Substitutions in an antibody Fv against a bacterial 4Fe-4S binding protein

The starting design is an antibody Fv that sits against a bacterial 4Fe-4S binding protein, with its heavy and light loops covering a patch of target helices and loops.

Target: MKGFINITKDLCKECHLCIHFCPKGHIMPSKEYNVQGYHPVCVNEENECNGCGICATMCPDVAIEVYRE

Starting design: VH: QVQLVQSGAEVKKPGASVKVSCKASGYISRYSVFTWVRQAPGQGLEWMGWILAGYGYTNYAQRLQGRVTMTTDTSTSTAYMELRSLRSDDTAVYYCARVYTDDDDGDNLYLDPWGQGTLVTVSS VL: DIQMTQSPSSLSASVGDRVTITCRASQSISYHLNWYQQKPGKAPKLLISAASNLQSGVPSRFSGSGSGTDFTLTISSLQPDDFATYYCQQIYTPRFTFGQGTKLEIK

Predicted starting complex, target first:
């Protein structure tokens, strides 16, 4: 099953729950700053998303949308 | 090298509450996730829930919703688990454990290290 | 929640035996399966992560295999130190679950 995610980086507050609980390792820290002064998470293109939705469920800041093919 | 040291054994009556502490020997980051697992005498391991340290976000086992509260105090590197409205079948050894990741992409998770366990006995 | 079922619930074996313990998940968990060893009065100890990754300091006679729903822990030549209870655990979903355990006793 394939999926992809959209991360609204300006909403991310760098809690890393999505990283910890992504079963595919599809999400990683970034080194950029968002408008709130956090380092938002970003997609790790080396690992394919399966569309499971765990990351969106875990995100307390509602920064992640999940799409499934 | 991180060690988790838990508070001592407790004896409680039905209807009471218990709060078990779990002190880490080193720094707790705001990204650290701490898990609580219990084991009734002669029984298997039962996952109770986890807490994200500095942010306070939690996930609890469905059977324990409404009776369990997990907290952390990052200034003292200590995690806490409180179980309310105790019943005799809550008699168990209660363990804390850290959710370990070996890199930032989170694809290899496990529970390590574990605390030594805390026996809570609920009897009339 | 994902249910984890271990087989057998207990077994007796002799030093030198090859021992196989299985764990079945109620739905696919890919490779996100850990194995723990627990001796009486002690906290569990991690043996295997990600189905097959042997942890540092764990003897090479231990191995893990499987993906999806069916997983196996193998001890190639049982030693006296290996008599313990073994648990599998899924960490594919945020509500972790353990198997019910397999007690390994000396014959």
């Amino acid at each position: 099953m394939k999926g992809f995610i959209n991360i609204t980086k300006d909403l991310c507050k760098e809690c890393h729950l999505c990283i910890h609980f992504c079963p595919k390792g599809h999400i990683m820290p970034s080194k950029e700053y968002n408008v709130q002064g956090y380092h938002p998470v970003c997609v790790n293109e080396e690992n394919e998303c399966n569309g499971c939705g765990i990351c969106a469920t875990m995100c307390p800041d509602v920064a992640i949308e999940v799409y499934r093919e | 090298q991180v060690q988790l040291v838990q508070s001592g054994a407790e004896v409680k009556k039905p209807g009471a509450s218990v709060k078990v502490s779990c002190k880490a020997s080193g720094y707790i980051s705001r990204y650290s996730v701490f898990t609580w697992v219990r084991q009734a005498p002669g029984q298997g391991l039962e996952w109770m829930g986890w807490i994200l340290a500095g942010y306070g976000y939690t996930n609890y086992a469905q059977r324990l919703q409404g009776r369990v509260t997990m907290t952390t105090d990052t200034s003292t590197s200590t995690a806490y688990m409180e179980l309310r409205s105790l019943r005799s079948d809550d008699t168990a050894v209660y363990y804390c454990a850290r959710v370990y990741t070996d890199d930032d992409d989170g694809d290899n998770l496990y529970l390590d290290p574990w605390g030594q366990g805390t026996l809570v006995t609920v009897s009339s | 929640d994902i249910q984890m079922t271990q087989s057998p619930s207990s077994l007796s074996a002799s030093v030198g035996d090859r021992v196989t313990i299985t764990c079945r998940a109620s739905q696919s968990i890919s490779y996100h399966l850990n194995w723990y060893q627990q001796k009486p009065g002690k906290a569990p100890k991690l043996l295997i992560s990600a189905a097959s990754n042997l942890q540092s300091g764990v003897p090479s006679r231990f191995s893990g295999s499987g993906s999806g729903t069916d997983f196996t822990l193998t001890i190639s030549s049982l030693q006296p130190d290996d008599f313990a209870t073994y648990y599998c655990q899924q960490i594919y979903t945020p509500r972790f679950t353990f198997g019910q355990g397999t007690k390994l006793e000396i014959k």

Structures and binding effects here are model predictions, presumably sensible but unmeasured. Numbering is sequential along each chain. Antibody residues are marked heavy or light, and unmarked residues belong to the target.

At one edge, heavy R30 forms a salt bridge with E14, while heavy Y31 hydrogen-bonds to E14 and H20. Heavy W50, L52 and Y57 gather around target L17. Heavy L109 and light P94 and F96 meet target F21, and light H32 and Y92 reach target P23. Each candidate is made from, and compared with, the best design so far, called the template.

The first candidate, heavy Y55->K, is predicted to impair binding greatly. The tyrosine, in CDR-H2, lies against C15 and hydrogen-bonds to the backbone of K13 and E14. With lysine the model cannot place the antibody reliably. A positive charge near K13 may be a poor replacement for a nonpolar surface over C15.

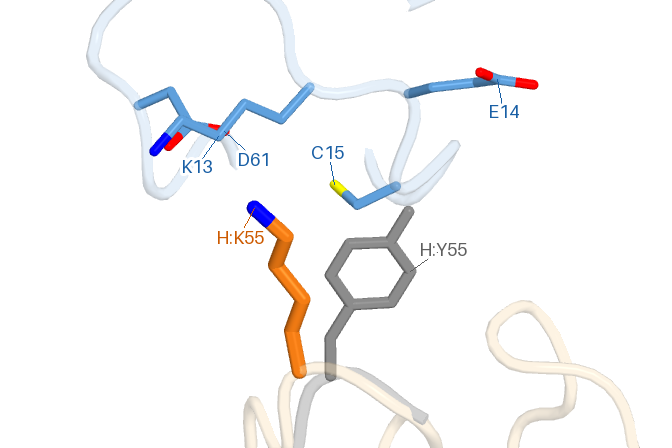
Heavy Y55->K beside target K13, E14, C15 and D61, with the old side chain gray, the new one orange and target residues blue. Dashes in these pictures mark polar contacts in a single prediction; the description keeps to bonds found in a majority of the models.

With heavy L52->F, predicted binding is far weaker. The leucine in CDR-H2 rests on target L17, and the variant has no dependable pose. Both side chains are hydrophobic, so the larger, rigid ring may simply not fit.

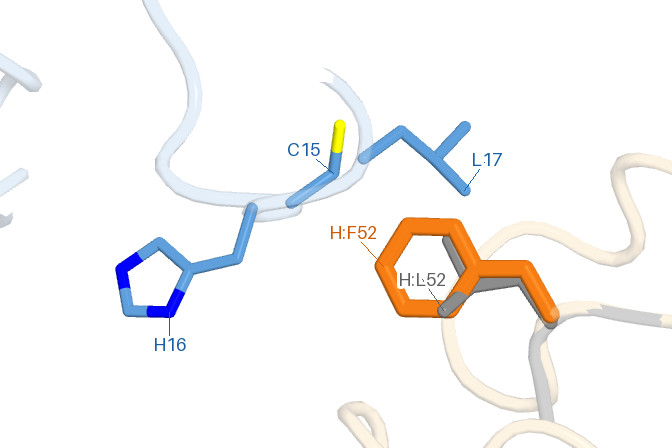
Heavy L52->F beside target C15, H16 and L17.

Heavy Y55->V is far inferior by the score, and its placement is uncertain. Valine cannot make the tyrosine's hydrogen bonds, and it may also be too short to cover C15.

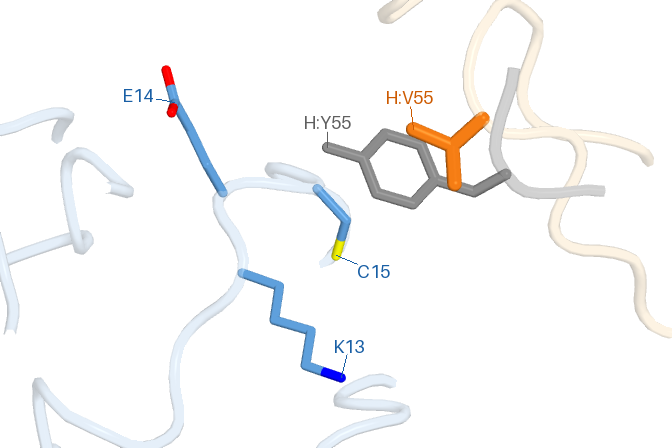
Heavy Y55->V beside target K13, E14 and C15.

Heavy N59->D is predicted to impair binding severely. This CDR-H2 asparagine only grazes M58, and the aspartate variant finds no settled pose. So faint a contact explains little, although a charge beside methionine could be costly.

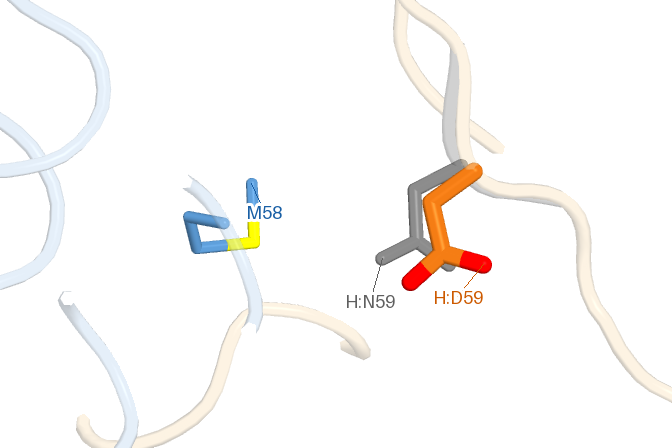
Heavy N59->D beside target M58.

For heavy Y31->L + heavy G106->M, predicted binding is much weaker. The CDR-H1 tyrosine spans E14, C15 and H16, while the CDR-H3 glycine skims I19, H20 and C22. Losing the tyrosine's hydroxyl or crowding the glycine's place could each matter, but no reliable complex emerges and the effects cannot be separated.

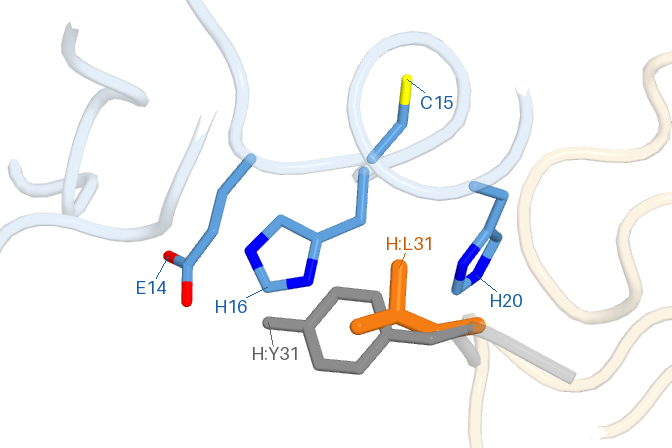
Heavy Y31->L beside target E14, C15, H16 and H20.

Heavy Y57->H leaves predicted binding about the same. Histidine lies against L17 and P60 just as tyrosine does, suggesting that a smaller polar ring can serve at this CDR-H2 position. The template is unchanged.

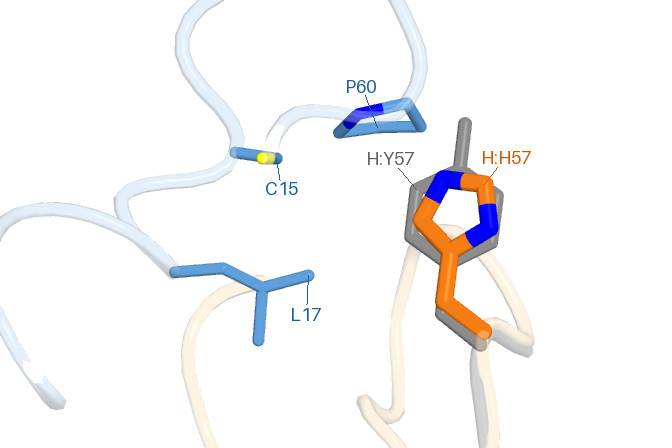
Heavy Y57->H beside target C15, L17 and P60.

The pair heavy Y57->A + heavy D104->E is far inferior by the score. Alanine removes the ring that covers L17 and P60, and glutamate lengthens a CDR-H3 residue that only brushes I19, I27 and P29. The lost ring is a plausible cause, but neither substitution is isolated and the pose is unresolved.

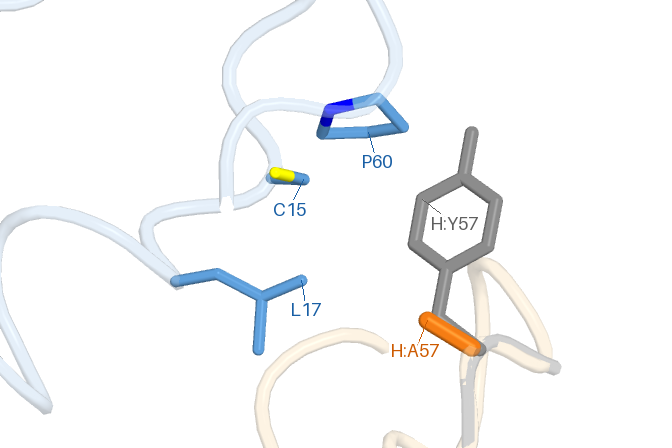
Heavy Y57->A beside target C15, L17 and P60.

Heavy Y57->R + light P94->F is predicted to impair binding sharply. A flexible, charged chain replaces the ring at L17 and P60, and a bulky ring replaces the CDR-L3 proline nestled against F21, I54 and M58. Either could upset the fit, and the model offers no trustworthy arrangement.

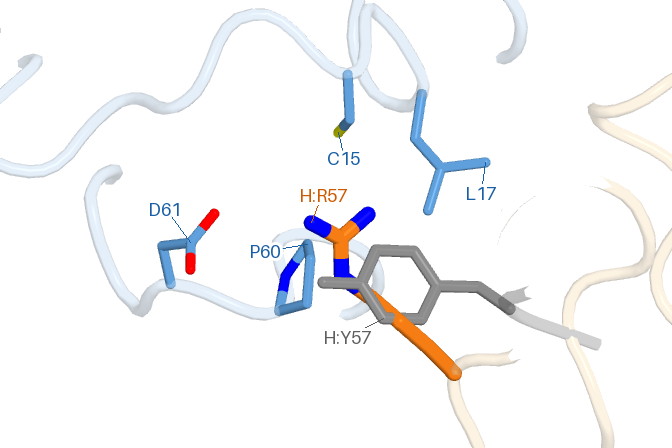
Heavy Y57->R beside target C15, L17, P60 and D61.

Predicted binding is far weaker with heavy Y31->K + heavy Y57->D, and the docking is uncertain. Lysine might seem a natural partner for E14, but this candidate trades both rings for charges, probably uncovering the surface from C15 to L17 and P60.

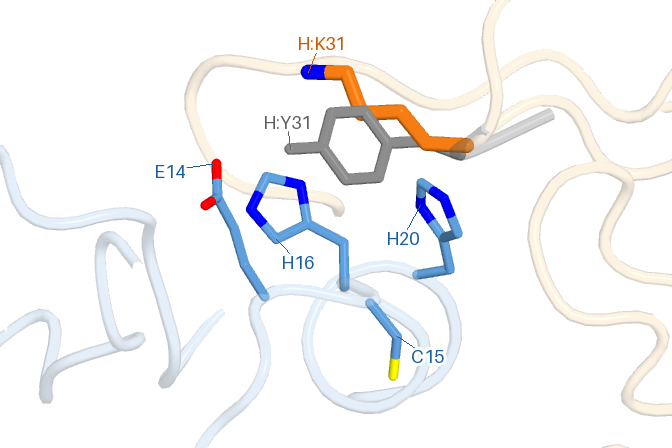
Heavy Y31->K beside target E14, C15, H16 and H20.

Heavy Y57->F is much inferior by the score and yields no convincing pose. The contacts do not explain this, since phenylalanine ought to suit L17 and P60. Given that histidine is tolerated, the position may need a polar group on its ring.

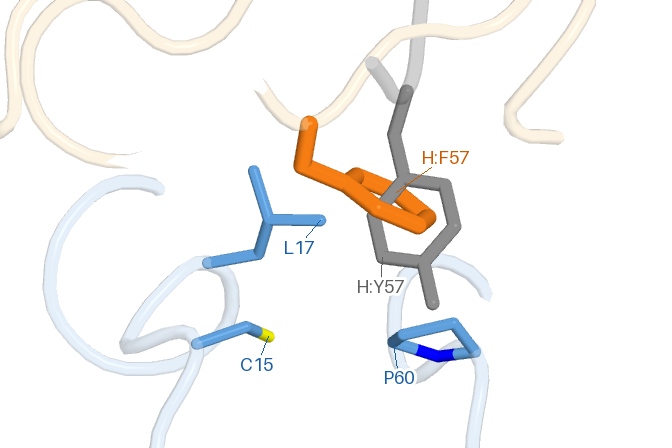
Heavy Y57->F beside target C15, L17 and P60.

Heavy Y31->H is predicted to impair binding, though less drastically. Again the placement is unreliable. Histidine keeps a polar ring but may lack the reach to bond with E14 while covering C15 and H16.

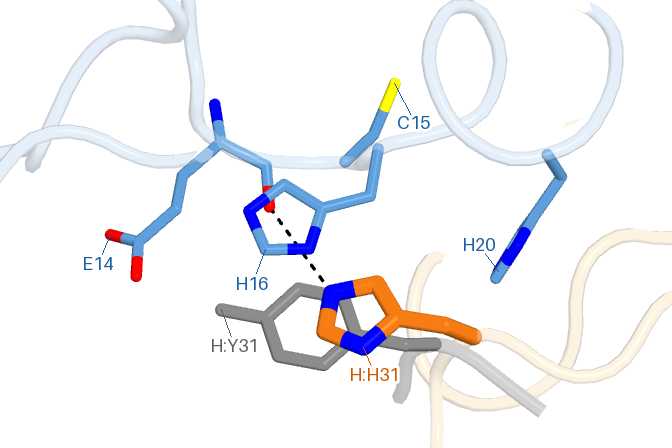
Heavy Y31->H beside target E14, C15, H16 and H20.

With heavy D104->N, predicted binding is essentially unchanged. The aspartate's marginal contacts give way to no persistent contact at all, and light Y92 loses a hydrogen bond to target N50. The negative charge appears dispensable, and the starting design remains the template.

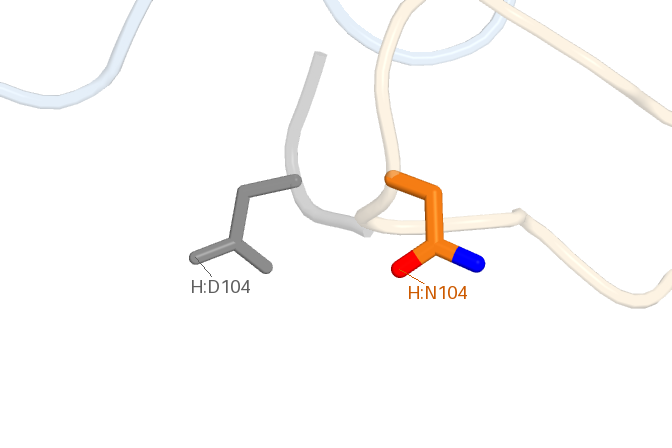
Heavy D104->N, with no target residue near enough to be drawn.

Heavy L109->M + light T93->P is predicted to improve binding. In CDR-L3, the threonine hardly reaches I54, whereas proline settles against F21, I54 and M58. In CDR-H3, methionine keeps the leucine's contact with F21 but gives up H20. Elsewhere, heavy G106 gains a backbone hydrogen bond with C22, heavy L52 reaches C15 and heavy Y55 leans on E14. Heavy W50 leaves F21, and light H32 and Y92 lose contacts with P23. Fuller coverage of the hydrophobic patch may outweigh these losses, though neither substitution can be credited alone. Both enter the template.

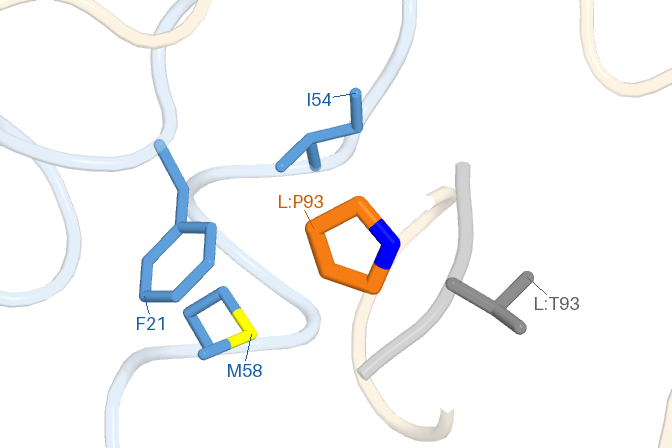
Light T93->P beside target F21, I54 and M58.

Heavy D105->E makes no appreciable difference by the score. The CDR-H3 aspartate rests on G25, while the longer glutamate only skims P23, K24 and G25. Heavy D103 gains contacts with I19 and H20, including a hydrogen bond to the latter, but heavy G106 loses its bond with C22. These shifts seem to cancel, and the substitution is not kept.

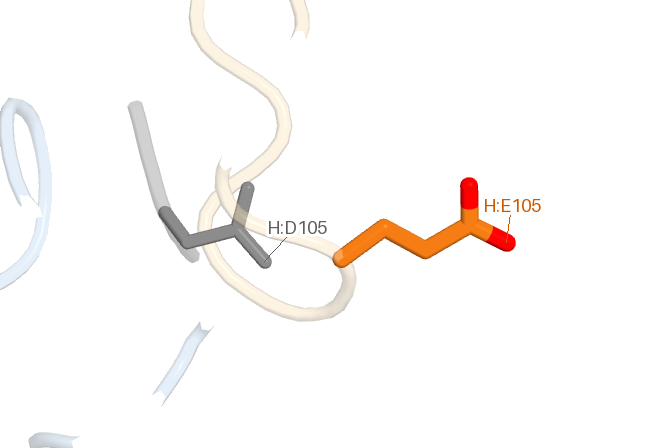
Heavy D105->E, with no target residue near enough to be drawn.

Predicted binding is stronger with heavy Y55->L, which joins the template. The tyrosine's contacts with E14, including the backbone hydrogen bond, disappear. Leucine instead lies against K13 and C15, and heavy Y57 gains a hydrogen bond to D61. Set beside lysine and valine, this suggests a need for an uncharged side chain long enough to cover C15, although those two were tested on an earlier template.

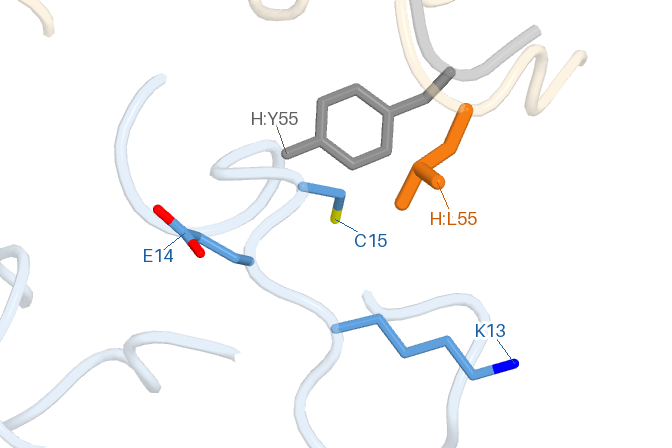
Heavy Y55->L beside target K13, E14 and C15.

Heavy D104->T is superior by the score and is carried forward. In the current template the aspartate hydrogen-bonds to H20, whereas threonine makes a backbone-to-backbone bond with G25. Heavy D103 now contacts I19 and bonds to H20, heavy M109 also reaches H20, and heavy G106 loses a backbone bond to it. Since asparagine made little difference on the earlier template, the gain probably reflects a reseated loop more than removal of charge.

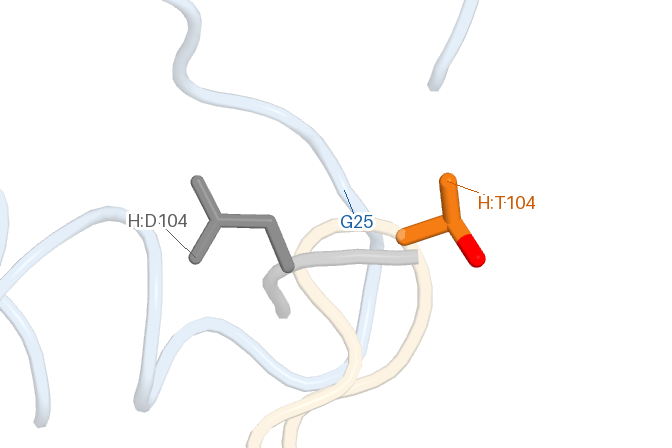
Heavy D104->T beside target G25.

Heavy R30->F is predicted to impair binding greatly. The CDR-H1 arginine holds E14 through a salt bridge and a hydrogen bond to its backbone. Phenylalanine can make neither and scarcely meets E14, which likely explains the loss. The template keeps its arginine.

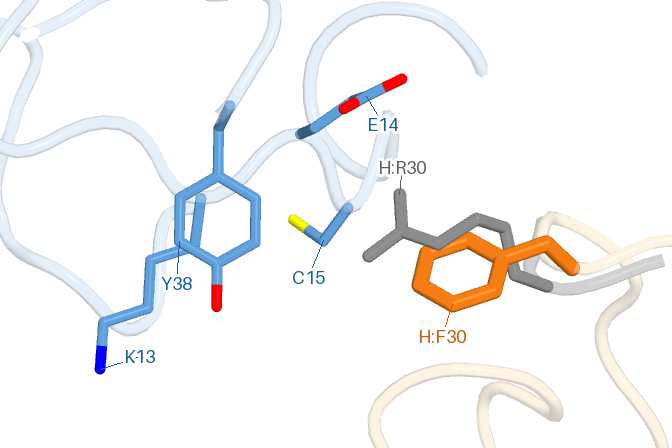
Heavy R30->F beside target K13, E14, C15 and Y38.

The best design overall therefore carries heavy Y55->L + heavy D104->T + heavy L109->M + light T93->P. Its predicted binding is far stronger than that of the starting design, and its interface is modelled with confidence.

Final design: VH: QVQLVQSGAEVKKPGASVKVSCKASGYISRYSVFTWVRQAPGQGLEWMGWILAGLGYTNYAQRLQGRVTMTTDTSTSTAYMELRSLRSDDTAVYYCARVYTDDTDGDNMYLDPWGQGTLVTVSS VL: DIQMTQSPSSLSASVGDRVTITCRASQSISYHLNWYQQKPGKAPKLLISAASNLQSGVPSRFSGSGSGTDFTLTISSLQPDDFATYYCQQIYPPRFTFGQGTKLEIK

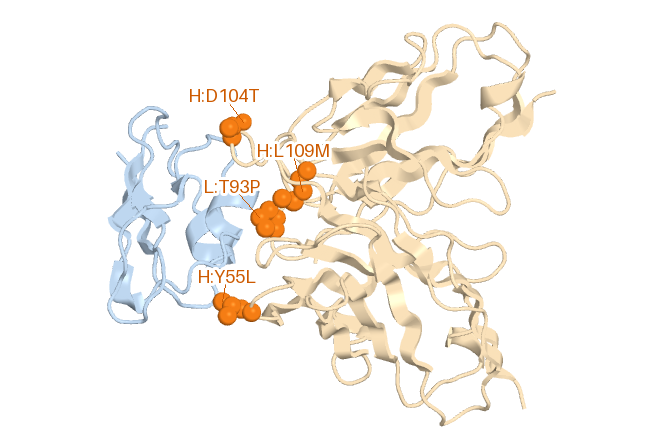
The final complex, with the target pale blue, the antibody pale orange and the side chains that differ from the start as orange spheres.

Against this target, the predictions favor a polar anchor at E14, supplied by the positive charge of heavy R30 and the long polar ring of heavy Y31. Around K13, C15 and L17 they favor leucines at heavy 52 and 55, alongside heavy W50. Heavy 57 suits a polar ring over P60, with tyrosine also able to bond to D61. The patch of F21, I54 and M58 takes close-fitting nonpolar side chains, including light P93 and F96 and heavy M109. Along H20, C22 and G25, the favored CDR-H3 offers hydrogen bonds from heavy T101 and D103 and from the backbones of heavy T104 and G106.

The predictions argue against replacing heavy R30 with a nonpolar ring, shortening heavy Y31 to histidine, placing phenylalanine at heavy 52 or 57, putting lysine or valine at heavy 55, and adding a negative charge at heavy 59.